Mutating a nanobody against thioredoxin

The target, thioredoxin: MDLTTLKNLIASETGVAVYFSAPNCGVCHALRPKIEELFSEKFPSVKFVHVQIDKSPGISGEYSVFSAPTLLVFFEGKEFLRKVRLMSIQELQGTIARPYKMLF

The starting nanobody (VHH): EVQLVESGGGLVQPGGSLRLSCAASGFTFSEYFMSWVRQAPGKGLEWIGRIAINGVTKYNPSLKSLVTISRDNSKNTLYLQMNSLRAEDTATYYCATYIIDGSGGDFEVYWGQGTTVTVSS

Co-folded model of the target and the binder:
């Protein structure tokens, strides 16, 4: 996915989640399936996008993502949540649930 | 302060068409999704559709063939075009927006006063 496509997705979709990883990041690989499961099971109307930082430096620069893992969540085109390196599935679910219910 | 003012309602015959307007102020209109909602007498709120920042629309499937939402960012105005109107389309029509408080992740919903459409022979 290129930067233009991602910008258009964020500007047009009610909810977008972007998960940033790096190729040699064991935490990224371990966390990814848990994040994907959270969105697929609890927030299925949110569009989920995976970005590898080293393969998409234009995207990482645009959104000021310099570490992995990083999760960004956008609602109605606005950055709602940014979690860098450390994130709890329970905390994510609790934070996202209210705006999700209001918007979907 | 955020203000939304709907206009263009009135009496229209079945089969007729009507365009509603929503004048917005107090926020950067071009940066927000906008929605139309209606409430028929004695009924709950019914979502009509919304238009995204880049103009992409989504509609209530039951109304999709009858309505078109557009926006003019240079005029801070949201539009609802309605065609082939029926008596069941009689309602008060509202525009709405969600404004996100970036500090706490909260949403505030802002509504207009509404404009009344009556479809009657």
């Amino acid at each position: 996915m290129d930067l233009t496509t991602l910008k258009n997705l964020i500007a047009s979709e009610t909810g977008v989640a972007v998960y940033f990883s790096a190729p040699n990041c064991g935490v990224c690989h371990a966390l990814r399936p848990k994040i994907e499961e959270l969105f697929s099971e609890k927030f299925p109307s949110v569009k989920f996008v995976h970005v590898q930082i080293d393969k998409s430096p234009g995207i990482s620069g645009e959104y000021s993502v310099f570490s992995a893992p990083t999760l960004l969540v956008f609602f109605e085109g606005k950055e709602f949540l940014r979690k860098v390196r450390l994130m709890s599935i329970q905390e994510l679910q609790g934070t996202i649930a209210r705006p999700y219910k209001m918007l979907f | 302060e955020v203000q939304l003012v709907e206009s263009g309602g009135g009496l229209v015959q079945p089969g007729g068409s009507l365009r509603l307007s929503c004048a917005a102020s107090g926020f950067t209109f071009s940066e927000y999704f906008m929605s139309w909602v209606r409430q028929a007498p004695g009924k709950g709120l019914e979502w009509i559709g919304r238009i995204a920042i880049n103009g992409v629309t989504k509609y209530n499937p039951s109304l999709k063939s009858l309505v078109t939402i557009s926006r003019d960012n240079s005029k801070n105005t949201l539009y609802l075009q309605m065609n082939s109107l029926r008596a069941e389309d009689t309602a008060t029509y509202y525009c709405a927006t969600y404004i996100i408080d970036g500090s706490g992740g909260d949403f505030e919903v802002y509504w207009g006063q509404g404009t009344t459409v009556t479809v009657s022979s």

Residues are numbered sequentially along each chain, not by an antibody scheme. The site on thioredoxin includes Asn8, Ala11, Ser12, Arg98, Pro99, Met102 and Leu103 in helices, Phe75, Lys78 and Phe80 in strands, and Glu13, Thr14, Glu76 and Gly77 in loops. All structures and outcomes here are model predictions, not experimental measurements.

At the start, the nanobody's first binding loop, CDR1, meets target Ala11 to Glu13, Glu76 and Lys78. CDR2 lies along target Ala11, Ser12 and Thr14, while CDR3 covers a nonpolar patch of target Phe75, Phe80, Pro99, Met102 and Leu103. Each trial mutates the best nanobody so far, called the reference, and is compared with it.

Q: What does p.Phe107His do in CDR3?

A: It is predicted to impair binding, so the starting design remains the reference. Nanobody Phe107 rests against target Phe75, Phe80, Pro99 and Leu103, whereas histidine keeps only Phe80. Nanobody Tyr98 also loses its hydrogen bond to the backbone of target Met102. The more polar ring is probably a poor match for this greasy patch.

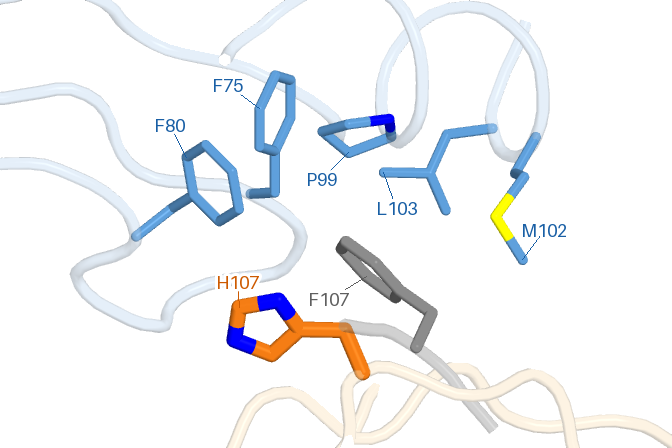
The p.Phe107His mutation, with the old side chain in gray, the new one in orange and target Phe75, Phe80, Pro99, Met102 and Leu103 in blue. The close-ups each come from a single predicted structure, whose polar contacts are dashed; the discussion ignores those that don't recur across predictions.

Q: How does p.Tyr32Lys fare in CDR1?

A: It scores below the reference and is dropped. Nanobody Tyr32 lies against target Lys78, and with lysine in its place the model cannot settle on a pose. An aromatic ring can cushion the hydrocarbon stem of the target's lysine, while another positive charge may repel it.

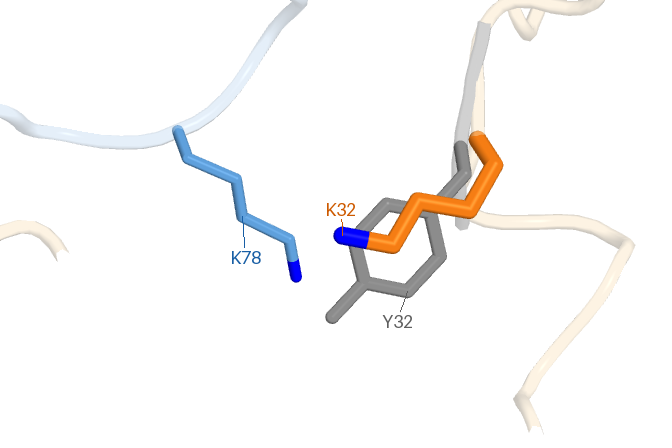
The p.Tyr32Lys mutation beside target Lys78.

Q: What happens with p.Phe107Val in CDR3?

A: The modelled interface improves, and this variant becomes the reference. Valine gives up the ring's contacts with target Phe75, Phe80 and Leu103, keeps Pro99 and adds Met102. Meanwhile, nanobody Tyr98 and Ile100 both gain contact with target Glu76. A compact side chain that is still nonpolar may suit the patch while letting the rest of the loop settle closer.

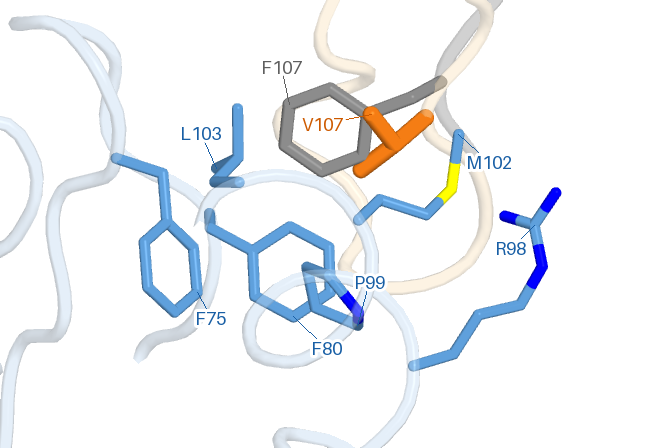
The p.Phe107Val mutation with target Phe75, Phe80, Arg98, Pro99, Met102 and Leu103.

Q: What is the effect of p.Gly104Pro in CDR3?

A: It is predicted to be about neutral, and the reference keeps glycine. Neither residue makes a lasting contact with the target. Proline restricts the backbone far more than glycine does, but this part of the loop seems to accept that without benefiting from it.

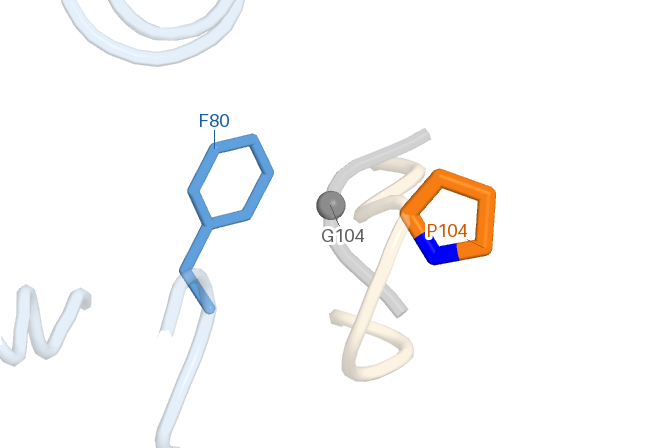
The p.Gly104Pro mutation shown with target Phe80.

Q: How does the design respond to p.Phe33Leu in CDR1?

A: It scores far below the reference, so phenylalanine stays. Nanobody Phe33 spans separate stretches of the target, touching Ala11, Ser12 and Glu13 as well as Glu76. The leucine variant cannot be placed reliably. Since leucine is also hydrophobic, the ring's breadth and flat shape are probably what count.

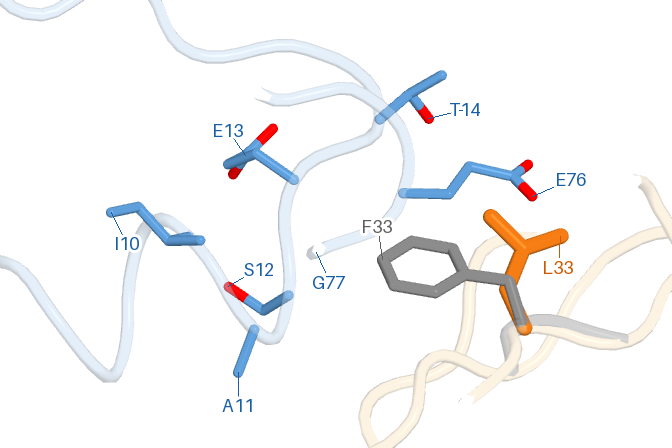
The p.Phe33Leu variant laid onto the earlier design's pose, with target Ile10 to Thr14, Glu76 and Gly77.

Q: What does p.Glu31Leu do in CDR1?

A: Predicted binding is essentially unchanged, and the mutation is not carried forward. Nanobody Glu31 forms a salt bridge and a backbone hydrogen bond with target Lys78. Leucine keeps the hydrogen bond, which needs no particular side chain, but the salt bridge goes, as does nanobody Ile100's contact with that lysine. The charge pair seems to add little, perhaps because water competes for both partners.

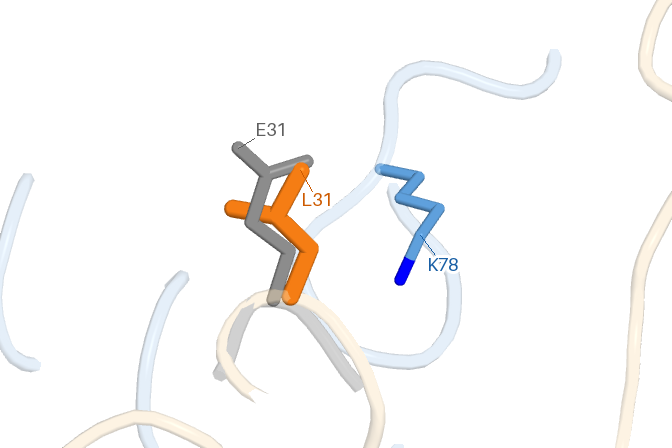
The p.Glu31Leu mutation beside target Lys78.

Q: What comes of p.Phe33Val in CDR1?

A: This variant is expected to be a much weaker binder and is set aside. No dependable arrangement replaces the ring's contacts with target Ala11 to Glu13 and Glu76. Valine is even shorter than leucine and likely cannot span that surface. The same substitution is favorable at nanobody position 107, which shows how much the surroundings matter.

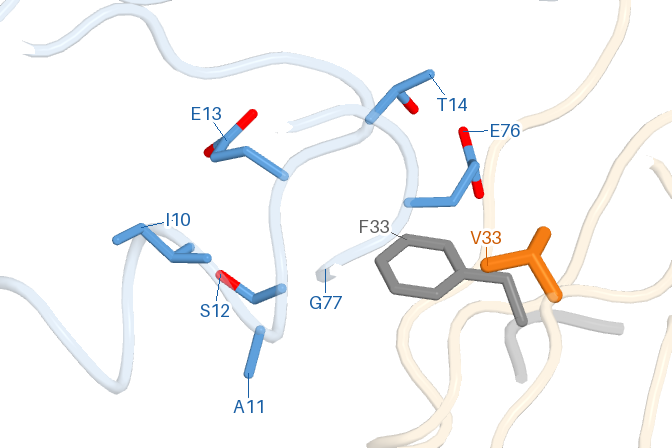
The p.Phe33Val mutation with target Ile10 to Thr14, Glu76 and Gly77.

Q: How does p.Tyr98Leu fare in CDR3?

A: The modelled interface deteriorates sharply, and the reference stands. Nanobody Tyr98 touches target Glu76, Met102 and Leu103 and hydrogen-bonds to the Met102 backbone. Leucine retains only the contacts with Glu76 and Leu103. Nanobody Ile100 also parts from target Glu76 and Lys78, and nanobody Val107 from target Pro99. A long side chain with a hydrogen-bonding tip may anchor the whole loop.

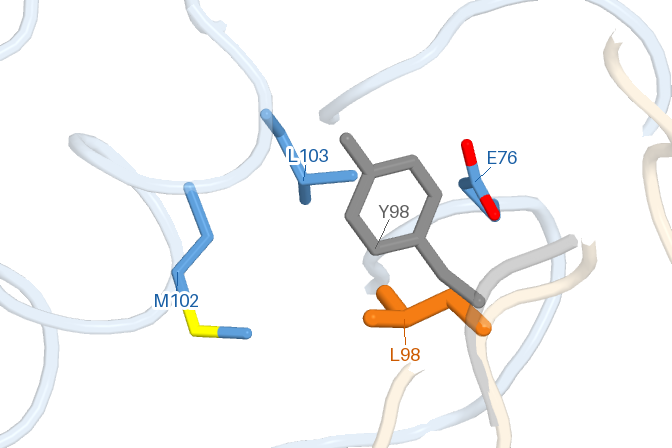
The p.Tyr98Leu mutation with target Glu76, Met102 and Leu103.

Q: What happens with p.Phe33Lys in CDR1?

A: It is predicted to be strongly deleterious and is discarded. In principle, lysine could pair with target Glu13 or Glu76, both of which the phenylalanine touches, but no trustworthy pose emerges. A flexible, charged chain is apparently no substitute for a broad ring, even next to acidic residues.

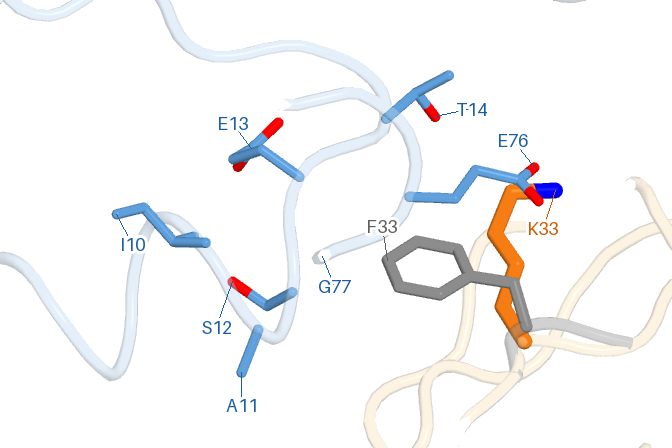
The p.Phe33Lys variant laid onto the earlier design's pose, with target Ile10 to Thr14, Glu76 and Gly77.

Q: What is the effect of p.Val107Asp in CDR3?

A: It is predicted to impair binding severely, so valine stays. Aspartate trades valine's contacts with target Pro99 and Met102 for a salt bridge to target Arg98. Nanobody Tyr98 loses its hydrogen bond to the target Met102 backbone, and nanobody Ile100 loses target Phe75 and Glu76. Together with the histidine trial, this suggests that position 107 needs nonpolar character, and that a new charge pair does not repay its loss.

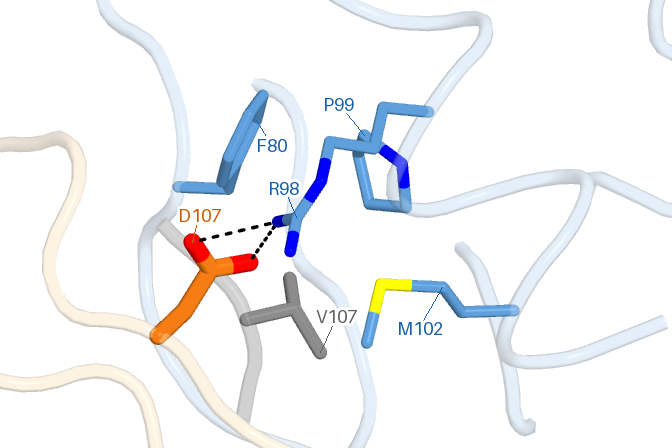
The p.Val107Asp mutation with target Phe80, Arg98, Pro99 and Met102.

Q: What does p.Ile53His do in CDR2?

A: The variant scores far below the reference and is not kept. Nanobody Ile53 makes a backbone-to-backbone hydrogen bond with target Ala11, and with histidine the binding geometry becomes uncertain. Histidine has the same backbone groups, so that contact alone does not explain the result.

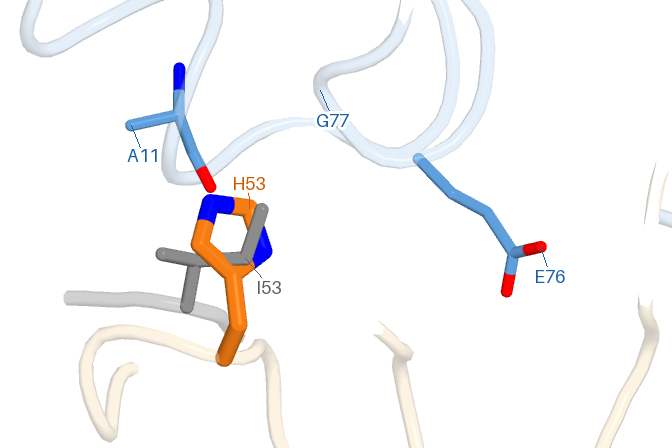
The p.Ile53His mutation with target Ala11, Glu76 and Gly77.

Q: How does the design respond to p.Ala52Trp in CDR2?

A: A much weaker binder is expected, and alanine remains. The small methyl group of nanobody Ala52 sits against target Ser12, while the tryptophan variant has no well-defined placement. There is probably too little room between the proteins for so large a ring system.

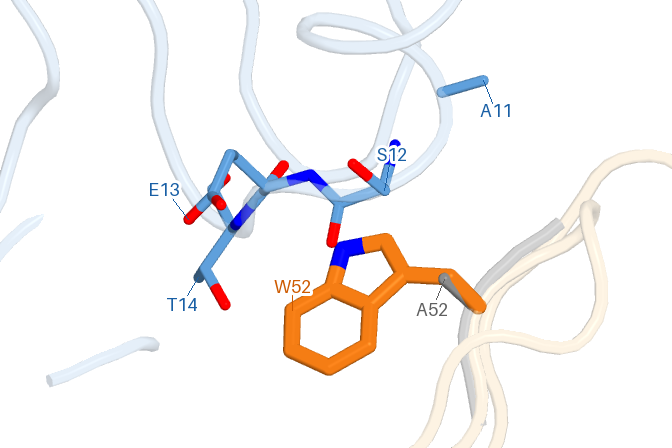
The p.Ala52Trp variant laid onto the earlier design's pose, with target Ala11 to Thr14.

Q: What comes of p.Asn54Asp in CDR2?

A: The modelled interface deteriorates, so the reference is unchanged. Nanobody Asn54 touches target Ala11 and Ser12, but aspartate holds only Ser12. The side chains are nearly the same size, so the likelier cause is the added negative charge or the loss of the amide's ability to donate hydrogen bonds.

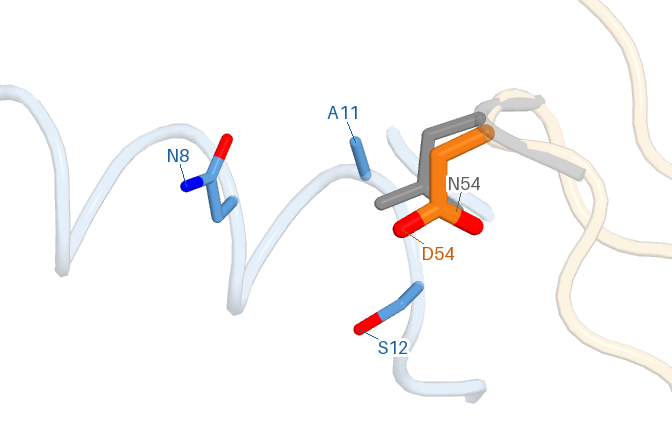
The p.Asn54Asp mutation with target Asn8, Ala11 and Ser12.

Q: What happens with p.Arg50Gly in CDR2?

A: The mutation is predicted to be highly deleterious and is dropped. Nanobody Arg50 hydrogen-bonds to target Thr14 and to the backbone of target Ser12. Glycine has no side chain to reach either, and the model finds no convincing way to seat the variant. The arginine plausibly helps hold CDR2 in position.

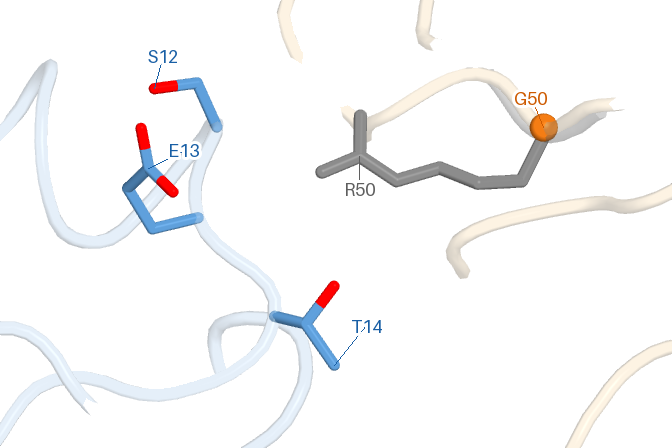
The p.Arg50Gly mutation with target Ser12, Glu13 and Thr14.

Q: How does p.Tyr98Arg fare in CDR3?

A: It is predicted to improve binding and joins Val107 in the new reference. Where tyrosine simply touches target Glu76, arginine forms a salt bridge. It stays against target Leu103 and hydrogen-bonds to that residue's backbone instead of Met102's, and nanobody Val107 gains Leu103 too. There are losses: nanobody Glu31's salt bridge to target Lys78, nanobody Arg50's hydrogen bond to target Thr14, and nanobody Ile100's contact with target Glu76. Arginine probably outweighs them by offering the reach and hydrogen-bond donor that leucine lacks, plus a complementary charge.

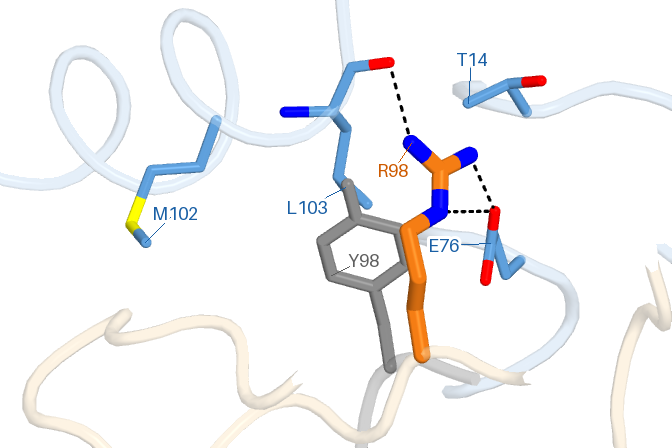
The p.Tyr98Arg mutation with target Thr14, Glu76, Met102 and Leu103.

Q: What is the effect of p.Ala52Asn in CDR2?

A: It scores far below the new reference, which keeps alanine. The methyl contact with target Ser12 gives way to an unresolved pose. Asparagine is much smaller than tryptophan, so even modest extra bulk, here with added polarity, seems hard to accommodate.

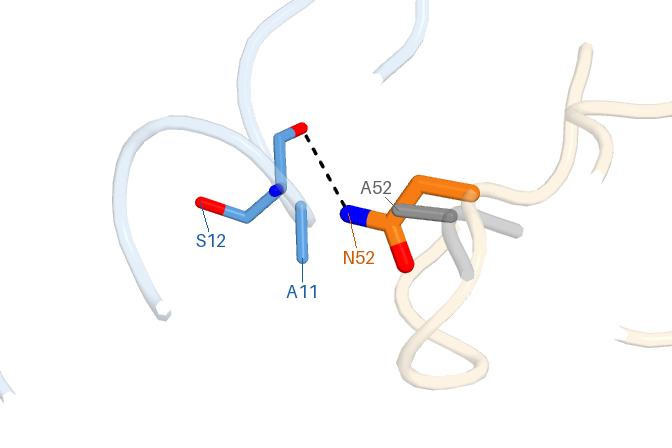
The p.Ala52Asn mutation with target Ala11 and Ser12.

Q: What does p.Ala52Gln do in CDR2?

A: It is predicted to impair binding greatly and is not adopted. Alanine fits against target Ser12, but the glutamine variant cannot be positioned with confidence. Aromatic and polar replacements fare alike here and all are larger than alanine, which points to crowding as the likely cause.

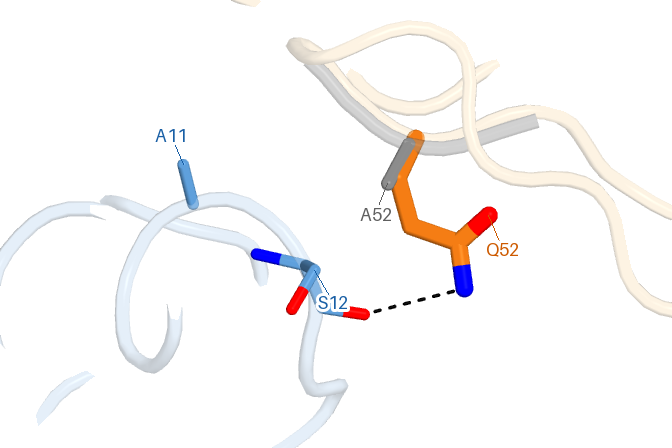
The p.Ala52Gln mutation with target Ala11 and Ser12.

The best design overall is p.Tyr98Arg/p.Phe107Val. It scores far above the starting nanobody, though confidence in its modelled interface is only moderate.

Its sequence: EVQLVESGGGLVQPGGSLRLSCAASGFTFSEYFMSWVRQAPGKGLEWIGRIAINGVTKYNPSLKSLVTISRDNSKNTLYLQMNSLRAEDTATYYCATRIIDGSGGDVEVYWGQGTTVTVSS

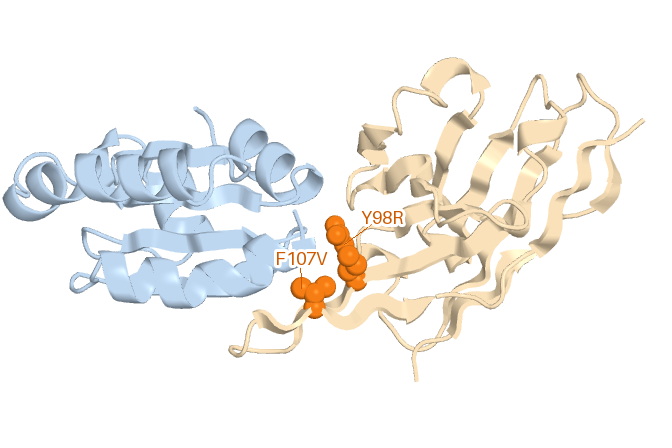
The whole final complex, with thioredoxin in pale blue, the nanobody in pale orange and the side chains from p.Tyr98Arg/p.Phe107Val as orange spheres.

Around target Ala11 to Thr14, the predictions favor preserving a close fit: a broad aromatic ring at nanobody position 33, a long hydrogen-bond donor at 50, a very small side chain at 52, isoleucine over histidine at 53 and a neutral amide over an acid at 54. Beside target Lys78, they prefer tyrosine to lysine at nanobody position 32. The substitutions tried at nanobody positions 31 and 104 make little difference. The final model also pairs nanobody Lys58 with target Glu13 and nanobody Asp106 with target Arg98, but no trial tests those salt bridges.

In CDR3, the predictions favor a long, positively charged donor at nanobody position 98, reaching target Glu76 and the backbone of Leu103, and a compact nonpolar residue at 107, against target Met102 and Leu103. The main things they suggest avoiding in the nanobody are losing the ring at 33, stripping the side chain from 50, adding bulk at 52, placing histidine at 53, putting a shorter, purely nonpolar residue at 98, and bringing polarity or negative charge to 107.